Student: What surface of the target does this binder cover?

Tutor: It covers one face of a helix and the neighbouring loops on an HNH endonuclease signature motif containing protein from Paenibacillaceae. The binder is a 63-residue minibinder that lays two helices across this patch. Nothing here comes from an assay: the structures and all effects on binding are a model's predictions.

Student: Here is the target sequence: MVKRDRNKYYDENRRNKKAAAFYHSKEWISIRLTAMIRDNYLCQNCLDVKRFVNADVVDHTLPISLRWDLRLTLNNLRSLCHACHNAKTAEDKRRYE

And here is the starting design, our first baseline: MDEMLRALVEMAIRAAREAIEKFRAMLASGDLTPRQERDIRRIIRILKKRLEYYERRLRELER

The predicted pose of the binder on its target:
Amino acid sequence: MVKRDRNKYYDENRRNKKAAAFYHSKEWISIRLTAMIRDNYLCQNCLDVKRFVNADVVDHTLPISLRWDLRLTLNNLRSLCHACHNAKTAEDKRRYE
Amino acid sequence: MDEMLRALVEMAIRAAREAIEKFRAMLASGDLTPRQERDIRRIIRILKKRLEYYERRLRELER
């Protein structure tokens, strides 16, 4: 449905380009490393259940599409493995879309 | 620009080494289940590979 709305598709593409530019920025590269170091390079959701799993990504707790102003806020960043990130991404879609 | 990137790579190297030592200390403590020991050893291997990558990157930036 959303893919067929031409205005929605165009707006989505614009937001995707903005996000891509942000993720290549020096500011992101720096704070991502800061978050990883804070999190000991471990997936924090796995750690909460006493599993030691390497983090693959640094996730925005509140997505940048919802809260652009928090994109560089350390308290809005959380290191996750791919599995936990995929689960969180699916949850975000249910919650905010 | 190069100096900022160099500083980030140096910080990444230092942080990876510190994380490896922290995980080695956890293994030595004897408080882990066998599954947790396997997981920690795997993480140490991953961090060592990251450290090798960062060290190579730093050498490239110094040239």
């Amino acid at each position: 449905m959303v893919k067929r709305d031409r205005n929605k598709y165009y707006d989505e593409n614009r937001r995707n380009k903005k996000a891509a530019a942000f993720y290549h920025s020096k500011e992101w590269i720096s704070i991502r490393l800061t978050a990883m170091i804070r999190d000991n390079y471990l997936c924090q959701n796995c750690l909460d259940v006493k599993r030691f799993v390497n983090a693959d990504v640094v996730d925005h707790t509140l997505p940048i599409s919802l809260r652009w102003d928090l994109r560089l806020t350390l308290n809005n960043l959380r290191s996750l493995c791919h599995a936990c990130h995929n689960a969180k991404t699916a949850e975000d879609k249910r919650r905010y879309e | 620009m190069d100096e900022m990137l160099r500083a980030l790579v140096e910080m990444a190297i230092r942080a990876a080494r510190e994380a490896i030592e922290k995980f080695r200390a956890m293994l030595a403590s004897g408080d882990l289940t066998p599954r947790q020991e396997r997981d920690i050893r795997r993480i140490i291997r991953i961090l060592k590979k990251r450290l090798e990558y960062y060290e190579r990157r730093l050498r490239e930036l110094e040239r």

Does Leu47Lys make the binder less effective?

Tutor: Yes, it is predicted to be far less effective. Leu47, on the binder's second helix, rests against target Tyr41. With lysine there, the binder cannot be placed reliably, so there are no new contacts to read. A charge may be costly where a nonpolar side chain covered the ring.

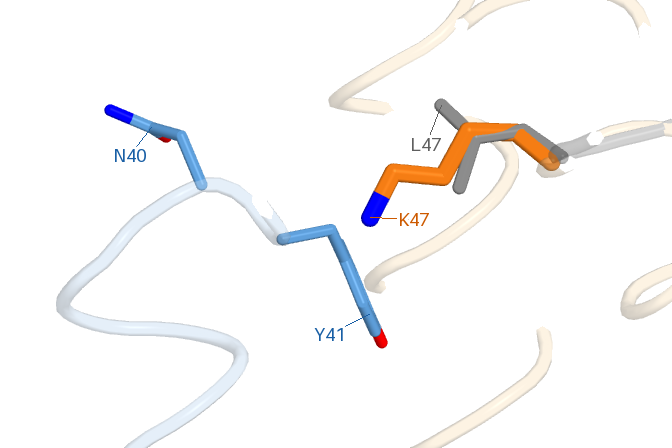
Leu47Lys laid onto the earlier pose, with the old side chain gray, the new one orange, and target Asn40 and Tyr41 blue. Dashes in these pictures mark polar contacts in a single prediction; some don't hold up in repeat predictions, and the text doesn't count them.

Student: Suppose someone swaps in Leu47Phe instead. Is that an upgrade?

Tutor: No, a predicted downgrade. Phenylalanine still meets target Tyr41, but binder Ala12, Ile43 and Ile46 lose touch with target Leu33, Leu42 and Asn54, respectively. The bulkier ring probably disturbs how the helices sit.

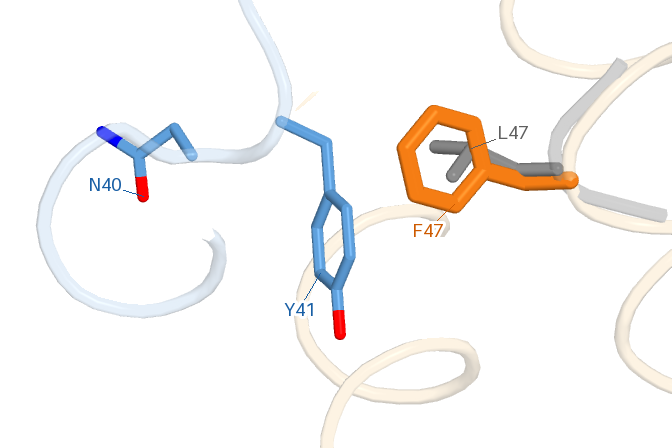
Leu47Phe beside target Asn40 and Tyr41.

Student: How does Ala15Met fare against the baseline?

Tutor: It fares far worse in the predictions. Ala15, on the binder's first helix, sits against target Ile37, and the methionine variant has no dependable bound arrangement. That suggests a close fit with little room for a long side chain.

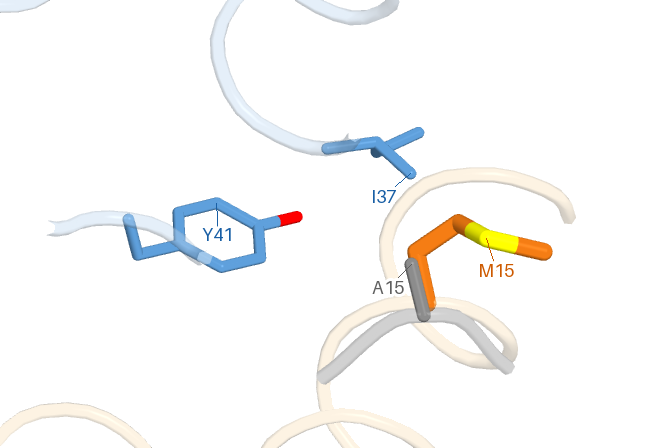
Ala15Met with target Ile37 and Tyr41.

Student: Does Ala16Leu render the binder less effective?

Tutor: No, it is predicted to be far more effective, and it becomes the baseline. Binder Ala16 only grazes target Tyr41, whereas leucine settles against it, plausibly shielding more of the ring from water. Binder Arg50 also gains a salt bridge to target Asp56, although binder Ile43 leaves target Leu42.

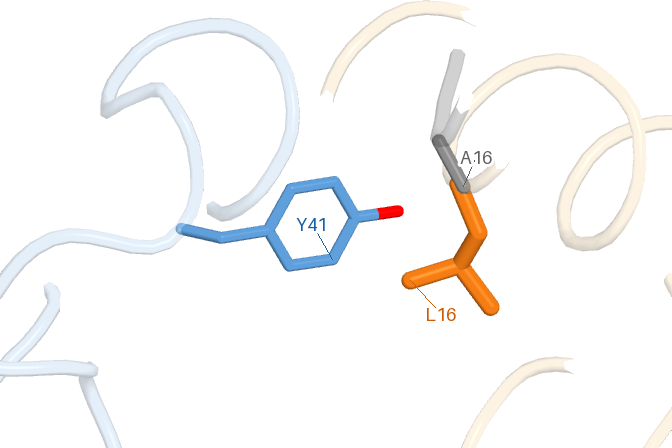
Ala16Leu next to target Tyr41.

Student: Would Phe23Tyr be an upgrade on that?

Tutor: No, a large computed downgrade. Both rings lie against target Leu42, and tyrosine adds a hydrogen bond to the backbone of target Asn40, while binder Ile43 trades target Val53 for Leu42. These contacts don't explain the drop. Perhaps the new bond fails to repay the cost of taking the hydroxyl out of water.

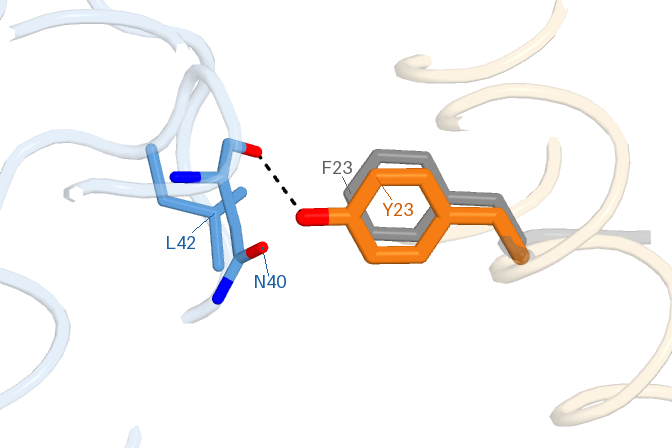
Phe23Tyr with target Asn40 and Leu42.

Student: How does a round combining Leu8Lys, Leu16Ile and Arg50Met fare?

Tutor: Its predicted binding is far worse. Binder Leu8 lies against target Ile29 and Ser30, while lysine merely skims Ser30, Leu33 and Thr34. Binder Ile16 keeps the contact with target Tyr41. Binder Met50 reaches that ring too, but gives up arginine's salt bridge to target Asp56 and hydrogen bond to the Ala55 backbone. This round alone cannot divide the blame.

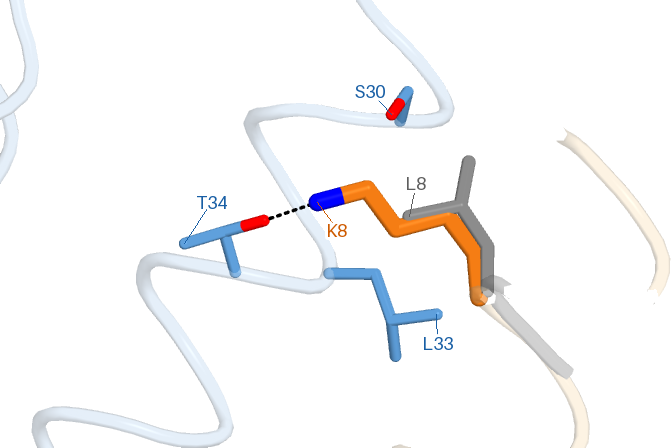
Leu8Lys, with the old binder laid onto the new pose, near target Ser30, Leu33 and Thr34.

Student: Does Leu16Ile alone make the binder less effective?

Tutor: Yes, far less effective, as modelled. Either side chain contacts target Tyr41, but binder Arg50 loses its salt bridge to target Asp56. Isoleucine is the same size as leucine and branches closer to the backbone, so shape seems to matter here. This swap is damaging even without the other two.

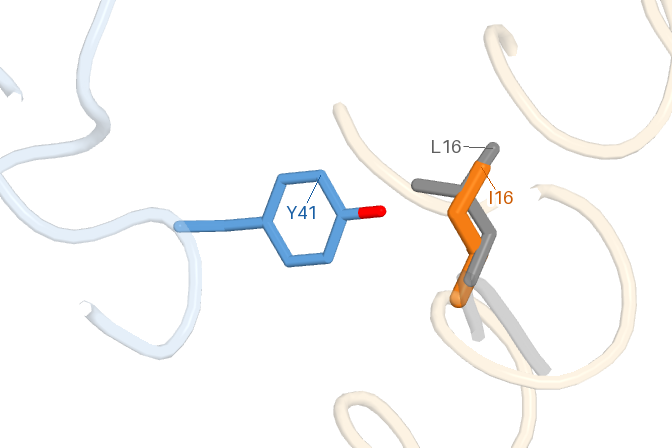
Leu16Ile beside target Tyr41.

Student: Suppose Met11Trp, Lys22His and Arg42Gln go in together. Is that an upgrade?

Tutor: No, a predicted downgrade. Tryptophan keeps methionine's contact with target Leu33 and adds Ile37. However, binder Lys22 and Arg42 hydrogen-bond to target Asn40 and Asn54, respectively, and their shorter replacements hardly reach those partners. The lost bonds may outweigh the added packing, though no swap is isolated.

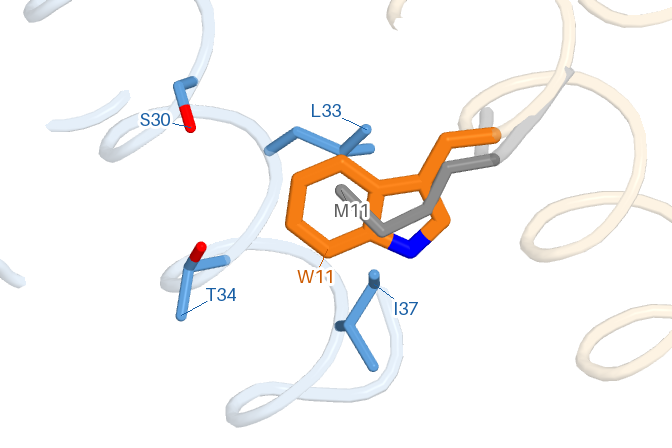
Met11Trp among target Ser30, Leu33, Thr34 and Ile37.

Student: How does Leu47Phe fare now that the baseline carries Leu16?

Tutor: It is computed to fare far worse. The ring keeps leucine's contact with target Tyr41 and also reaches Asn54, but binder Ala19 loses Tyr41 and binder Ile43 loses Asn54. Again, extra bulk here appears to come at the expense of other contacts.

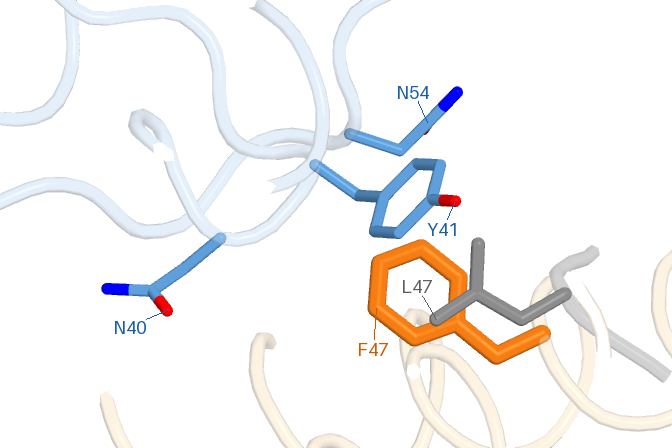
Leu47Phe with target Asn40, Tyr41 and Asn54.

Student: Does Ile46Leu leave the binder less effective?

Tutor: Yes, predicted binding is weaker. Both residues touch target Asn54, but binder Met4 parts from target Lys26, binder Ile43 from target Asn54, and binder Arg50 from its salt bridge with target Asp56. A change in branching may shift the binder enough to be felt far away.

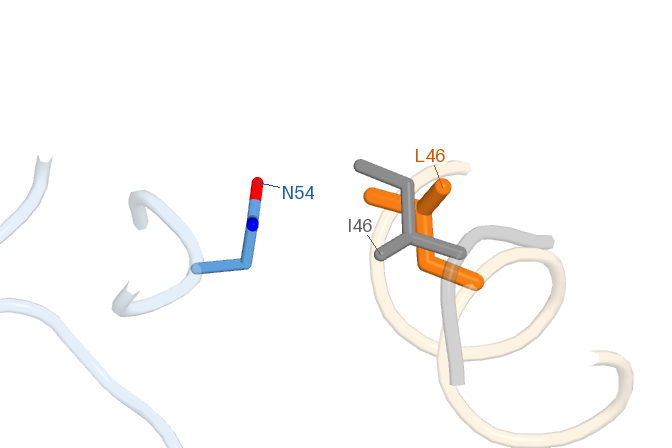
Ile46Leu next to target Asn54.

Student: Would swapping in Leu47Ala be an upgrade?

Tutor: No, a large downgrade in the predictions. Alanine loses target Tyr41 and finds no lasting partner. Some contacts appear elsewhere, such as binder Met11 with target Ile37, while others go, including binder Ala19 with Tyr41 and the salt bridge to target Asp56. With lysine, phenylalanine and alanine all behind leucine, this position seems to need a medium-sized nonpolar side chain.

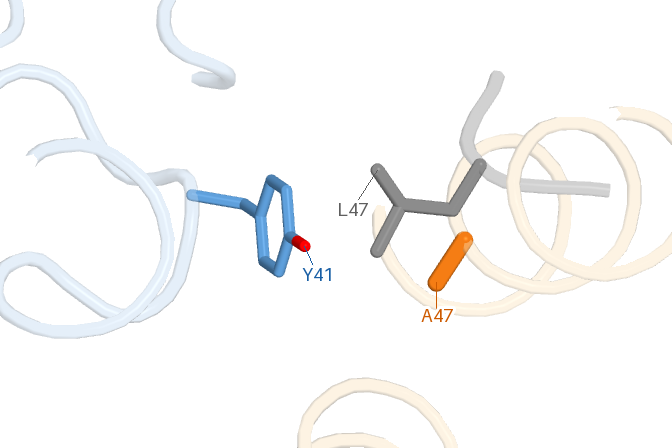
Leu47Ala beside target Tyr41.

Student: How does Ile43His compare with the baseline?

Tutor: It fares better in the predictions, so His43 joins Leu16 in the baseline. Isoleucine lies against target Phe52, Val53 and Asn54. Histidine instead nestles against target Tyr41, Leu42 and Asn54, and hydrogen-bonds to Asn54 and the Asn40 backbone. A flat ring with polar nitrogens plausibly suits this mixed surface. Binder Gln36 and Asp39 also gain hydrogen bonds to the backbones of target Lys50 and Phe52, and binder Phe23 reaches target Asn40. The salt bridge to target Asp56 disappears, so it seems dispensable.

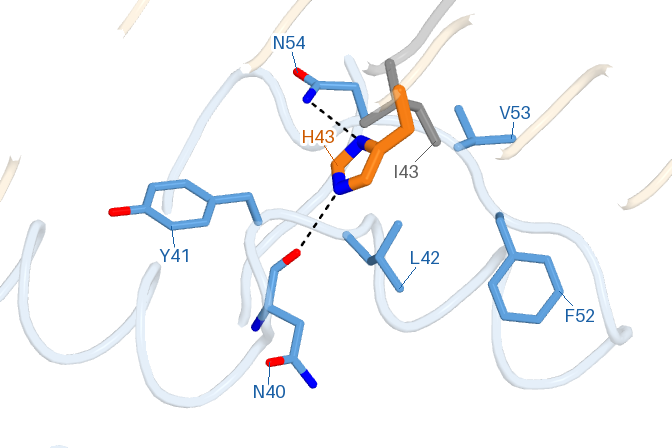
Ile43His among target Asn40, Tyr41, Leu42, Phe52, Val53 and Asn54.

Student: Do Arg35Ile, Ile46Val and Leu47Phe together make the binder less effective?

Tutor: Yes, the predicted loss is large. Binder Ile35 still touches target Arg51 and removes a pairing of like charges, but the shorter Val46 only brushes target Asn54. Binder Phe47 stays on target Tyr41, while binder Ala19 loses that ring and Phe23 loses target Asn40. Leu47Phe is a suspect, given its earlier rounds, but its share here is unknown.

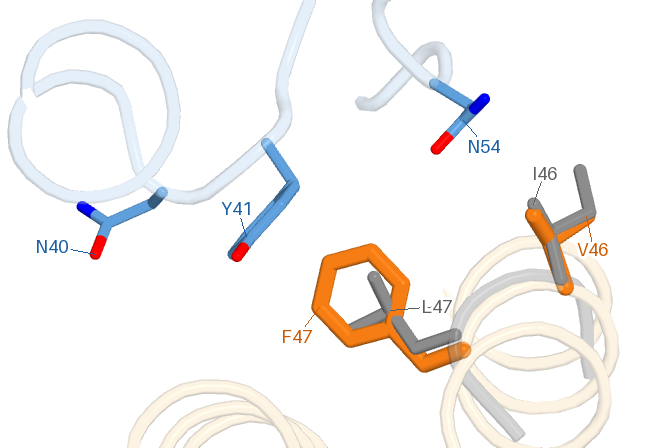
Leu47Phe and Ile46Val with target Asn40, Tyr41 and Asn54.

Student: Suppose someone swaps in Leu8Ala, Arg35Lys and Arg50Gln. Is that an upgrade?

Tutor: No, a large predicted downgrade. Binder Ala8 gives up leucine's contact with target Ser30 and scarcely reaches Leu33. Binder Lys35 keeps a positive charge beside target Arg51. Binder Gln50 only grazes target Tyr41, without arginine's hydrogen bonds to Asn54 and the Ala55 backbone. Binder Asp39 also loses its salt bridge to Arg51 and its bond to the target's Phe52 backbone. Any of these losses could contribute.

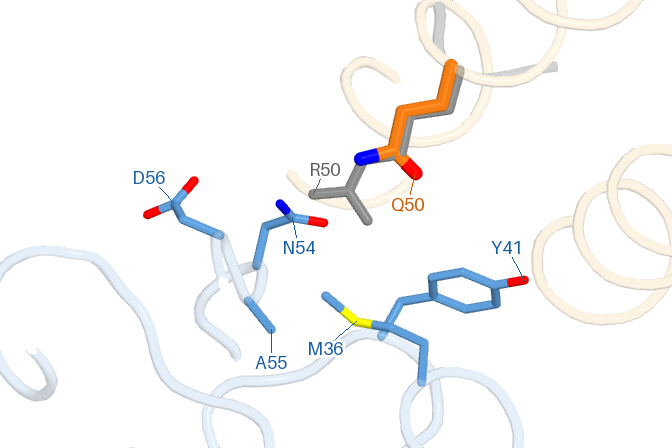
Arg50Gln near target Met36, Tyr41, Asn54, Ala55 and Asp56.

Student: How does the variant with Met4Phe, Ala19Ile and Asp39Glu fare?

Tutor: It is predicted to fare better, and all three swaps enter the baseline. Binder Phe4 keeps target Lys26 and adds Ile29, while binder Ile19 keeps target Tyr41 and adds Asn40. Binder Glu39 preserves aspartate's salt bridge to target Arg51 and its contacts with Phe52, and its longer chain now lies along Arg51 too. Elsewhere, binder Leu8 gains target Leu33 and binder Arg50 gains Tyr41, though His43 loses its hydrogen bond to target Asn54. Broader coverage may explain the gain, but no single swap can take the credit.

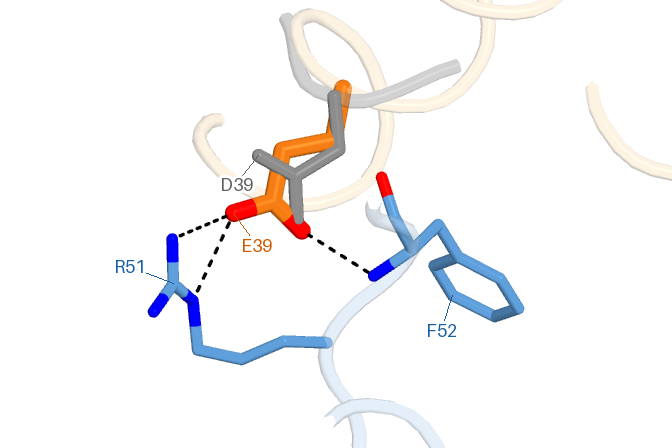
Asp39Glu with target Arg51 and Phe52.

Student: Does Ile40Met render the binder less effective?

Tutor: No, it is predicted to be about equally effective, so the baseline keeps Ile40. Either side chain rests on target Phe52, and binder Leu32 picks up a contact with that ring to no clear benefit. The position seems to accept both nonpolar shapes.

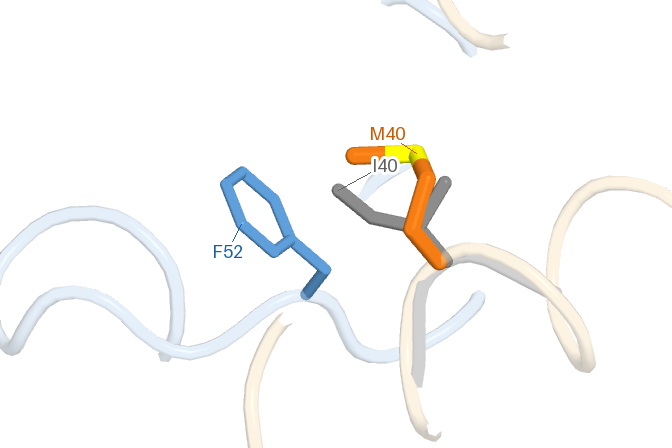
Ile40Met beside target Phe52.

Student: Which design comes out best overall?

Tutor: The one carrying Met4Phe, Ala16Leu, Ala19Ile, Asp39Glu and Ile43His. It is predicted to bind far better than the start, with a confidently modelled interface. Its sequence is: MDEFLRALVEMAIRALREIIEKFRAMLASGDLTPRQEREIRRHIRILKKRLEYYERRLRELER

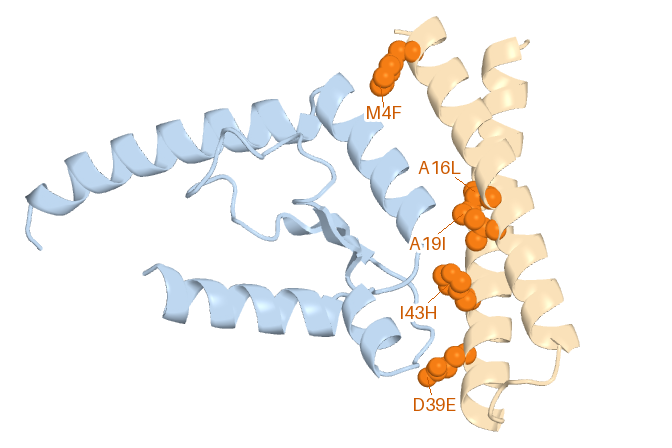
The whole final complex, with the target pale blue, the binder pale orange, and side chains that differ from the start as orange spheres.

Student: So what does this target want from a binder?

Tutor: The predictions favor a closely fitted nonpolar surround for target Tyr41, with leucine at binder positions 16 and 47. They favor histidine at 43, where it can both pack and bond to the target's Asn40 backbone, a small alanine at 15 against target Ile37, and phenylalanine at 23 against target Leu42. Isoleucine suits 46 beside target Asn54, while isoleucine or methionine serves at 40 on target Phe52. Binder Phe4, Ile19 and Glu39 are favored as a set. Binder Leu8 and Arg50 look worth keeping, though that evidence comes only from combined swaps.

The predictions argue against a charged, aromatic or tiny residue at 47, a long one at 15, isoleucine at 16, leucine at 46 and tyrosine at 23. An added contact is no guarantee of better predicted binding, so each side chain is best judged along with what happens to the rest of the interface.